Point mutations in a nanobody designed against a ChpT domain protein

The target is the histidine phosphotransferase ChpT C-terminal domain-containing protein from Paracoccaceae.

Target sequence: MYQDRQDLTALIGSRICHDLISPLGAISNGLELLVMSGLAQTPEMDLIAQSIENANSKIRFFRVAYGKASKGATLARGEIASILDDYFRGARLSVVWHPMHELQRREVKLAFLAIQCLESSLP

Starting nanobody, numbered sequentially along the chain: QVQLQESGGGLVQAGGSLRLSCAKSGRTLTLLGMGWFRQAPGKEREFVAAIKLRNGRTNYADSVKGRFTILRDKGMNTAYLQMNSLEPEDTAVYYCAAALTSDFAESRFIFWGQGTQVTVSS

Predicted starting complex, target first:
């Protein structure tokens, strides 16, 4: 059925994003253990920590934009704003999220895809 | 080396207010989360409040929601806990904690202060 094929594409996106979370989490855990064991804190460690968080920020956004938006699933305003703030930190584009209530995940997905279309059309 | 120092604890009457401060020293690592935990005698340490340092988003334990407010300064070197409408059950040692991630999970808080005593008399 057409709905099953469309769901498969979104399920693949969800699977890819989910599978990337685990290795990034493992790297983050390893860095934390090194810090807790008393390893000297260096600017190189800060760069690694910031790079991991930047990757996580992208994955959080991509999960919403490209992943499955199950019927009835919602996202709270605070979570939506957090994802956008983190994803666009330091970017040329800035995004302000005005809706004050939770939205259905499919609605947020459409908004995130529209934002990406606008982002990719800028010079 | 990142270190955290709490201040502002003390004795207060029920219904009163206190403001706790947590100052970060060390500039090598960029903190992404700061929070407050508390431990009453004979009890497990429990979460109170946390703030994501990059975007200012907050989370609170249900027992303090509406009474406590976590704040950060602009330079992200100090976090505050404004505690209003204090009750005797708020009596505990309060710990400042910080994380290298913006995740509020307790296991992510790897930097801890020494704690400051808050005592609320009835």
């Amino acid at each position: 059925m057409y709905q099953d094929r469309q769901d498969l594409t979104a399920l693949i996106g969800s699977r890819i994003c989910h599978d990337l979370i685990s290795p990034l989490g493992a790297i983050s855990n390893g860095l934390e253990l090194l810090v807790m064991s008393g390893l000297a804190q260096t600017p190189e460690m800060d760069l690694i920590a910031q790079s991991i968080e930047n990757a996580n920020s992208k994955i959080r956004f991509f999960r919403v934009a490209y992943g499955k938006a199950s019927k009835g699933a919602t996202l709270a305003r605070g979570e939506i704003a957090s994802i956008l703030d983190d994803y666009f930190r330091g970017a040329r584009l800035s995004v302000v999220w005005h809706p004050m209530h939770e939205l259905q995940r499919r609605e947020v997905k459409l908004a995130f895809l529209a934002i990406q279309c606008l982002e990719s059309s800028l010079p | 080396q990142v270190q955290l120092q709490e201040s502002g604890g003390g004795l207060v009457q029920a219904g009163g207010s206190l403001r706790l401060s947590c100052a970060k020293s060390g500039r090598t690592l960029t903190l992404l989360g700061m929070g407050w935990f508390r431990q009453a005698p004979g009890k497990e340490r429990e979460f109170v409040a946390a703030i994501k340092l990059r975007n200012g988003r907050t989370n609170y334990a249900d027992s303090v929601k509406g009474r406590f407010t976590i704040l950060r300064d602009k330079g992200m070197n100090t976090a505050y806990l404004q505690m209003n409408s204090l009750e005797p059950e708020d009596t505990a040692v309060y710990y400042c904690a910080a994380a290298l991630t913006s995740d509020f999970a307790e296991s992510r808080f790897i930097f801890w202060g020494q704690g400051t005593q808050v005592t609320v008399s009835s």

All structures and binding outcomes described here are predicted by computation, and none is measured.

1. The predicted effect of N55R on binding is strongly detrimental. In the parent, initially the starting nanobody, N55 of CDR2 hydrogen-bonds to target S82 and D86 and rests against D85. Arginine might complement these acidic residues, yet the mutant cannot be placed reliably, perhaps because the side chain is too long. The parent is retained.

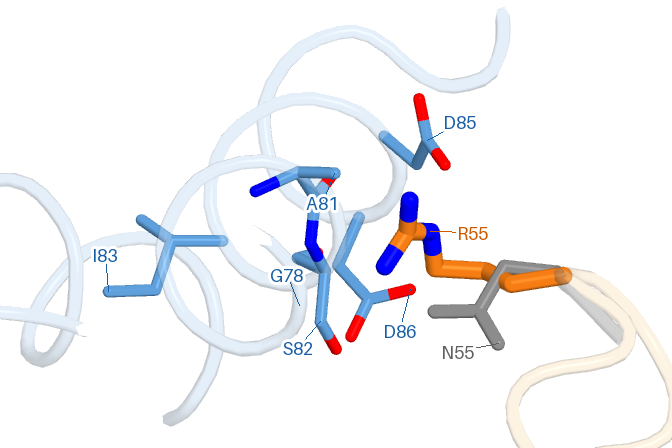
N55R overlaid on the parent's pose, with the old side chain in gray, the new one in orange and target residues, including S82, D85 and D86, in blue. Dashes in these pictures mark polar contacts in a single prediction; the discussion ignores those that don't recur across predictions.

2. If N55D is engineered into the parent, the target is expected to find it a much looser partner. No dependable complex emerges, and N55 stays. Aspartate preserves the size of asparagine, but it cannot donate a side-chain hydrogen bond and is probably repelled by target D85 and D86.

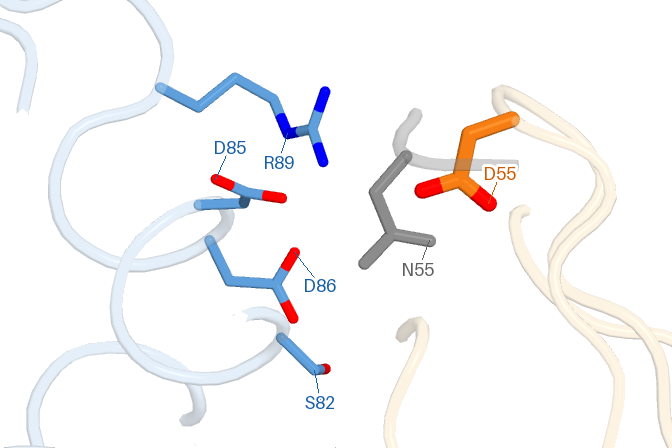
N55D with target S82, D85, D86 and R89.

3. In the prediction, N55Y seems to hurt binding severely. It yields no credible binding mode and is discarded. Since basic, acidic and aromatic replacements all fail, the site beside target S82 and D86 appears to prefer a small, neutral amide.

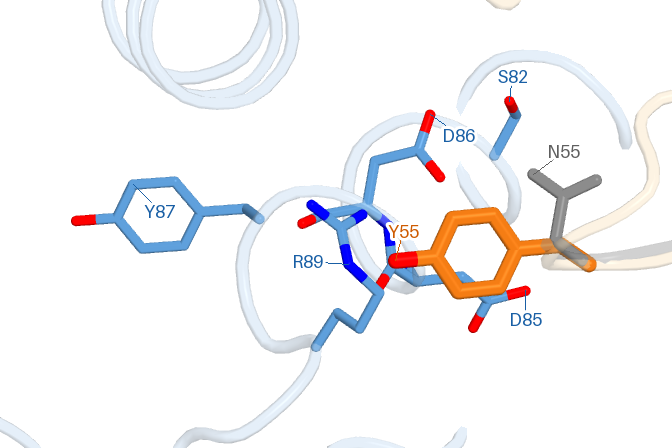
N55Y overlaid on the parent's pose, near target S82, D85 and D86.

4. The binder bearing R54T is predicted to bind far worse than the parent. R54 of CDR2 hydrogen-bonds to target Q50 and N54 and lies against R89, despite their like charges. Threonine is probably too short to reach these partners, and the mutant's placement is uncertain. R54 is kept.

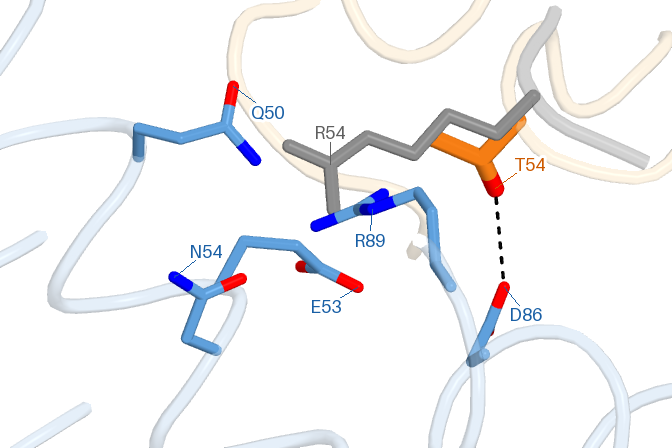
R54T with target Q50, N54 and R89.

5. The computed effect of L100M on binding is neutral. L100 of CDR3 only grazes target V35, whereas methionine lies against both L31 and V35. Binder T28 also gains a hydrogen bond to the backbone of target Q41. The added contacts bring no evident benefit, and the mutation is not adopted.

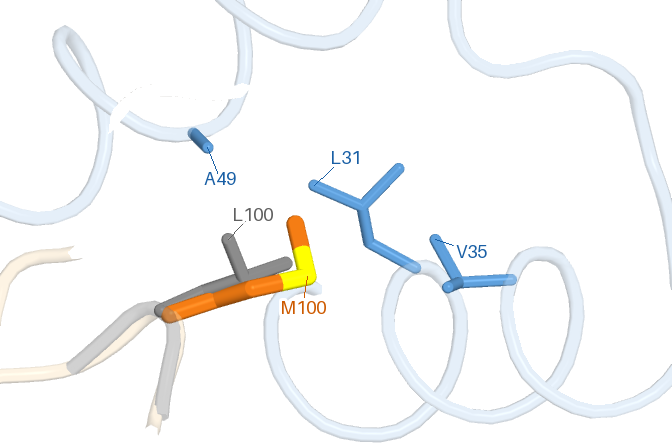
L100M with target L31, V35 and A49.

6. With I110E introduced, the nanobody is modelled as a much looser partner. I110 of CDR3 sits against E32, V35 and M36 on a target helix. Glutamate would bring a charge to this largely nonpolar patch, next to another acid, which plausibly explains why no reliable complex is found. The parent stands.

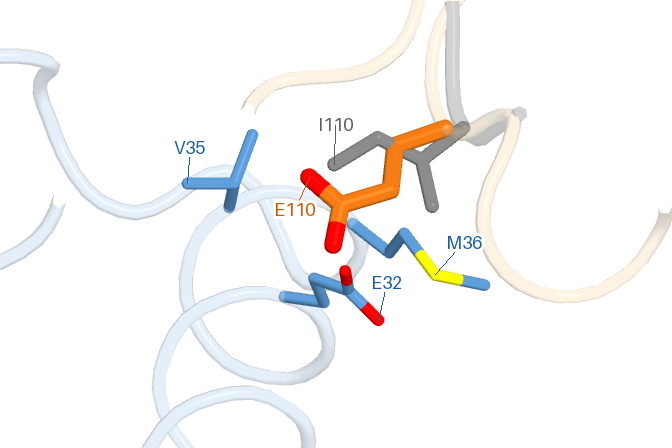
I110E overlaid on the parent's pose, near target E32, V35 and M36.

7. As modelled, T28N seems to impair binding greatly. T28 of CDR1 fits against the target's Q41, T42 and P43, where a loop enters a helix. Asparagine may fit less well than the compact, branched threonine, although there is no trustworthy mutant structure to confirm this. T28 is retained.

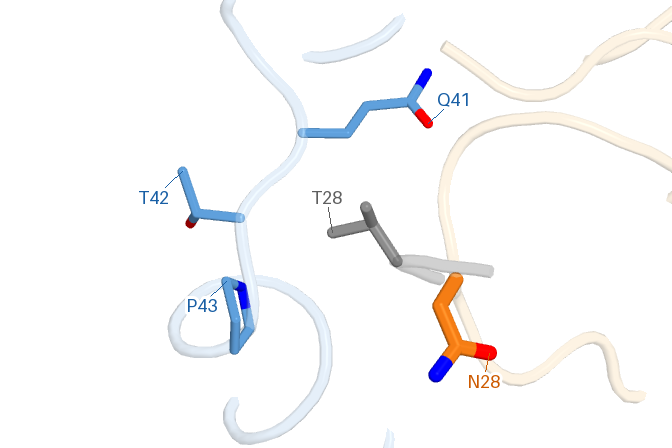
T28N overlaid on the parent's pose, near target Q41, T42 and P43.

8. The design bearing T30D is expected to hold the target far less well than the parent. T30 of CDR1 hydrogen-bonds to target D46 through both backbone and side chain, and touches Q50. Aspartate would set a carboxylate against D46, making repulsion a likely cause. The design has no convincing placement and is dropped.

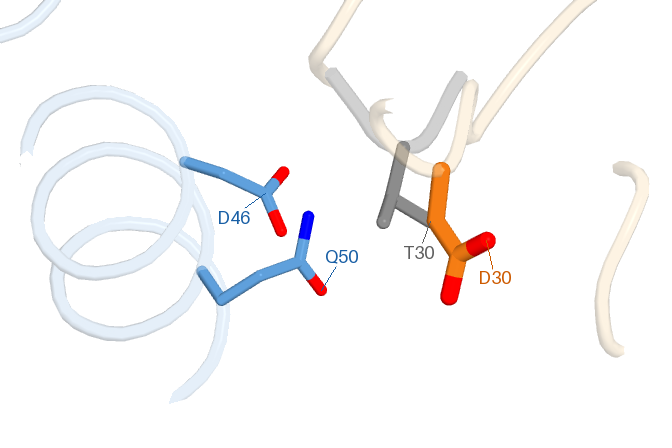
T30D overlaid on the parent's pose, near target D46 and Q50.

9. The modelled effect of F111Y on binding is highly detrimental. F111 of CDR3 makes a hydrophobic contact with target V35. Tyrosine adds only a hydroxyl, yet the complex can no longer be predicted with confidence. Burying that polar group may be costly, but the contacts do not explain so large a loss. F111 stays.

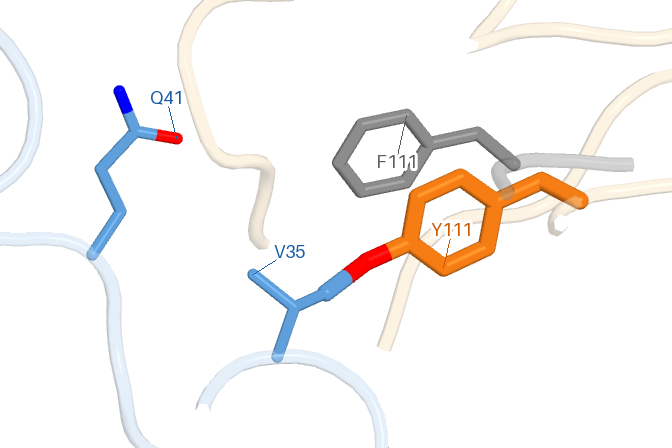
F111Y with target V35 and Q41.

10. If R57Y is engineered into the parent, the target is predicted to find it a tighter partner. R57 of CDR2 forms a salt bridge with target D85 but also lies near the positive R77. Tyrosine instead rests on target G78, E79 and S82, while binder N55 settles against S82 and gains a hydrogen bond to its backbone. Closer packing and relief of repulsion apparently outweigh the lost salt bridge. This design becomes the parent.

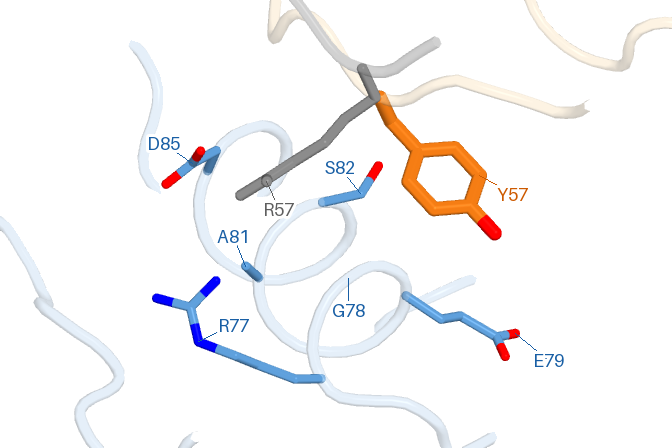
R57Y with target R77, G78, E79, S82 and D85.

11. By prediction, I110H seems very harmful to binding. No well-defined complex is obtained, and I110 is kept. The flat, polar imidazole is presumably a poor substitute for an aliphatic side chain against target E32, V35 and M36, which suggests that negative charge is not the only liability here.

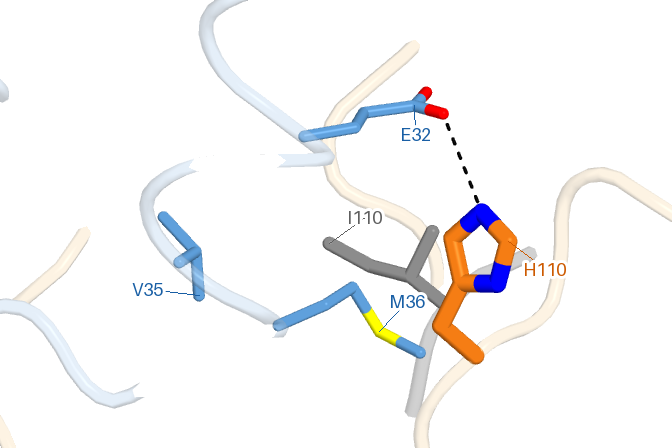
I110H with target E32, V35 and M36.

12. The binder bearing L29E is computed to bind about as well as the parent. L29 of CDR1 contacts target V35, Q41, M45 and D46, whereas glutamate merely brushes D46 and Q50. Binder N55 and Y57 also lose packing against target S82 and E79, respectively. New hydrogen bonds, from binder Q1 to the backbone of target V35 and from binder R27 to target Q41, may compensate. The parent is unchanged.

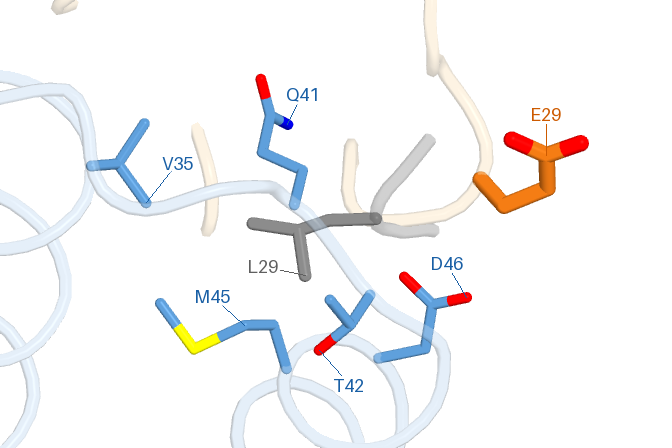
L29E with target V35, Q41, M45 and D46.

13. The predicted effect of I110V on binding is detrimental. Valine maintains contact with target E32 and M36 but no longer reaches V35, which binder L100 now touches. The penalty is milder than for glutamate or histidine, suggesting that both aliphatic character and length matter. Isoleucine remains.

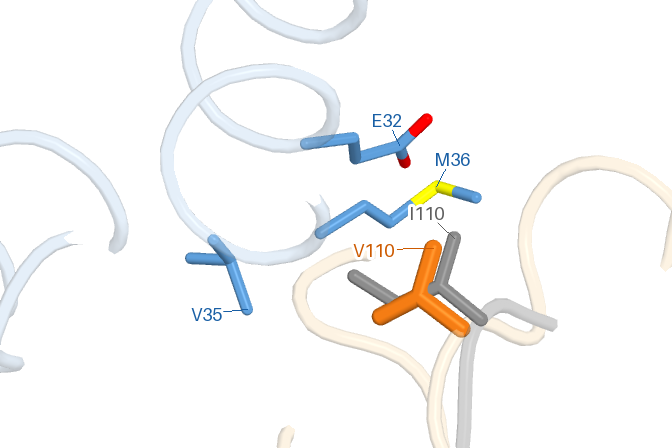
I110V with target E32, V35 and M36.

14. With L32F introduced, the nanobody is expected to be a tighter partner. L32 of CDR1 contacts only target E53, whereas phenylalanine spans Q50 and E53, about a helical turn apart. The broader ring probably covers more of the nonpolar stems of these polar side chains. L32F joins R57Y in the new parent.

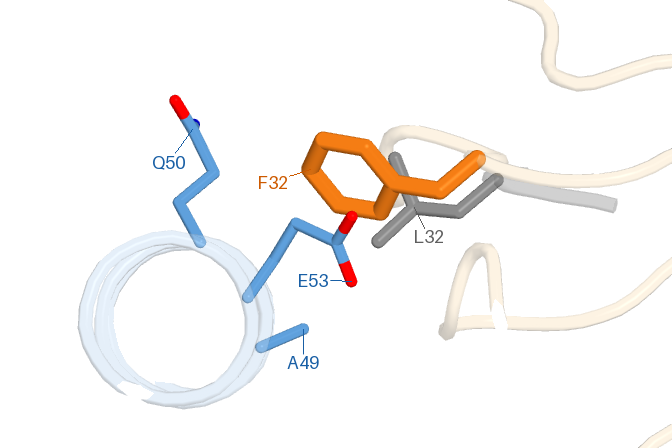
L32F with target A49, Q50 and E53.

15. In the model, L29F seems to hurt binding. Phenylalanine keeps leucine's contacts with target Q41 and M45 but loses D46, and binder framework residues Q1 and V2 lose their hydrogen bonds to Q41. Because glutamate is tolerated here, the cause may be the ring's bulk disturbing the nanobody's N-terminus. L29 is retained.

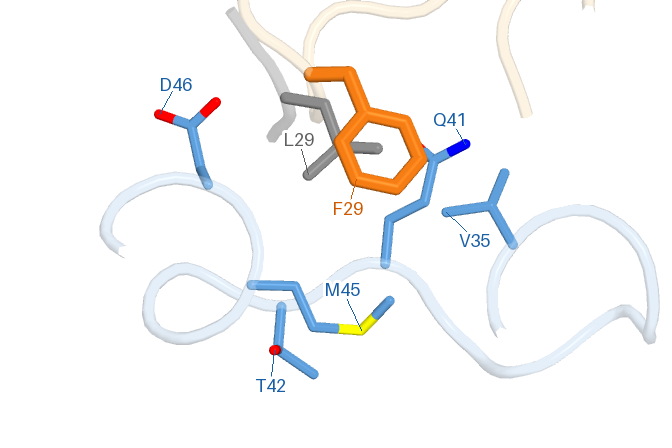
L29F with target Q41, M45 and D46.

16. The design bearing T30N is predicted to bind less well than the parent. The backbone hydrogen bond to target D46 survives, but the side-chain bond is lost. Binder Q1, V2 and T28 also give up contacts with target Q41, and gains at binder R27, F32 and L100 apparently do not compensate. Together with T30D, this points to a specific role for the threonine hydroxyl, so T30 stays.

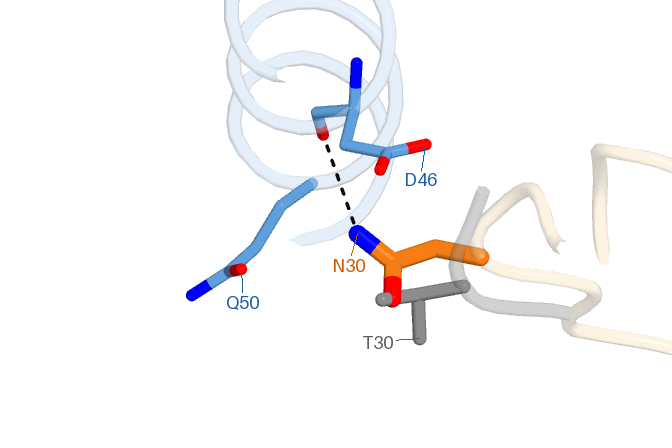
T30N with target D46 and Q50.

17. The computed effect of R108K on binding is neutral. Like R108 of CDR3, lysine forms a salt bridge with target E32 and a hydrogen bond to N29, and it adds a bond to S28. Either long, positive side chain seems adequate, and the parent keeps arginine.

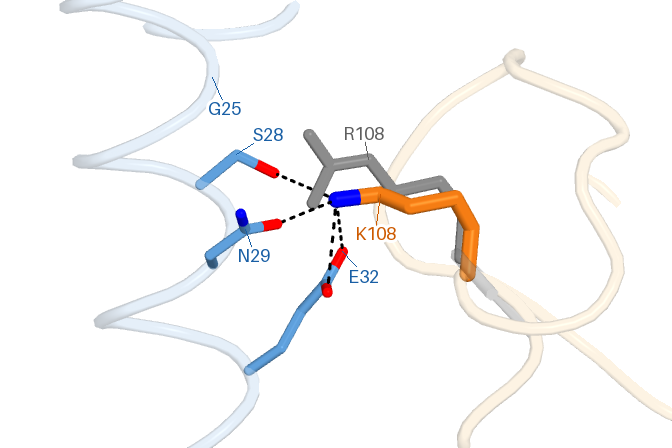
R108K with target S28, N29 and E32.

The best design overall is L32F/R57Y. It is predicted to bind far better than the starting nanobody, although its interface is modelled with only moderate confidence.

Final sequence: QVQLQESGGGLVQAGGSLRLSCAKSGRTLTLFGMGWFRQAPGKEREFVAAIKLRNGYTNYADSVKGRFTILRDKGMNTAYLQMNSLEPEDTAVYYCAAALTSDFAESRFIFWGQGTQVTVSS

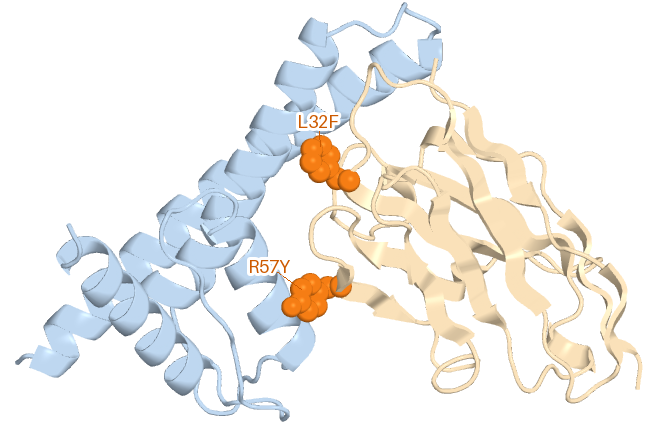
The final complex, with the target in pale blue, the binder in pale orange and the L32F/R57Y side chains as orange spheres.

The predictions favor aromatic side chains at two binder positions facing target helices: F32 across Q50 and E53, and Y57 against G78 and S82. They also favor keeping the nonpolar I110 and F111 at the patch around target V35, and the compact T28 beside target Q41 to P43. The polar side of the interface appears to rest on the binder's T30 hydroxyl at target D46, the long R54 reaching target Q50, and the neutral N55 amide at target S82 and D86. Arginine or lysine serves at binder position 108, opposite target E32, while position 100 tolerates methionine and position 29 glutamate.

The same predictions argue against acidic residues at binder positions 30, 55 and 110, all of which face target carboxylates, and against shortening R54 or I110. Rings are not favored everywhere, since phenylalanine at 29, tyrosine at 55 or 111, and histidine at 110 each weaken modelled binding.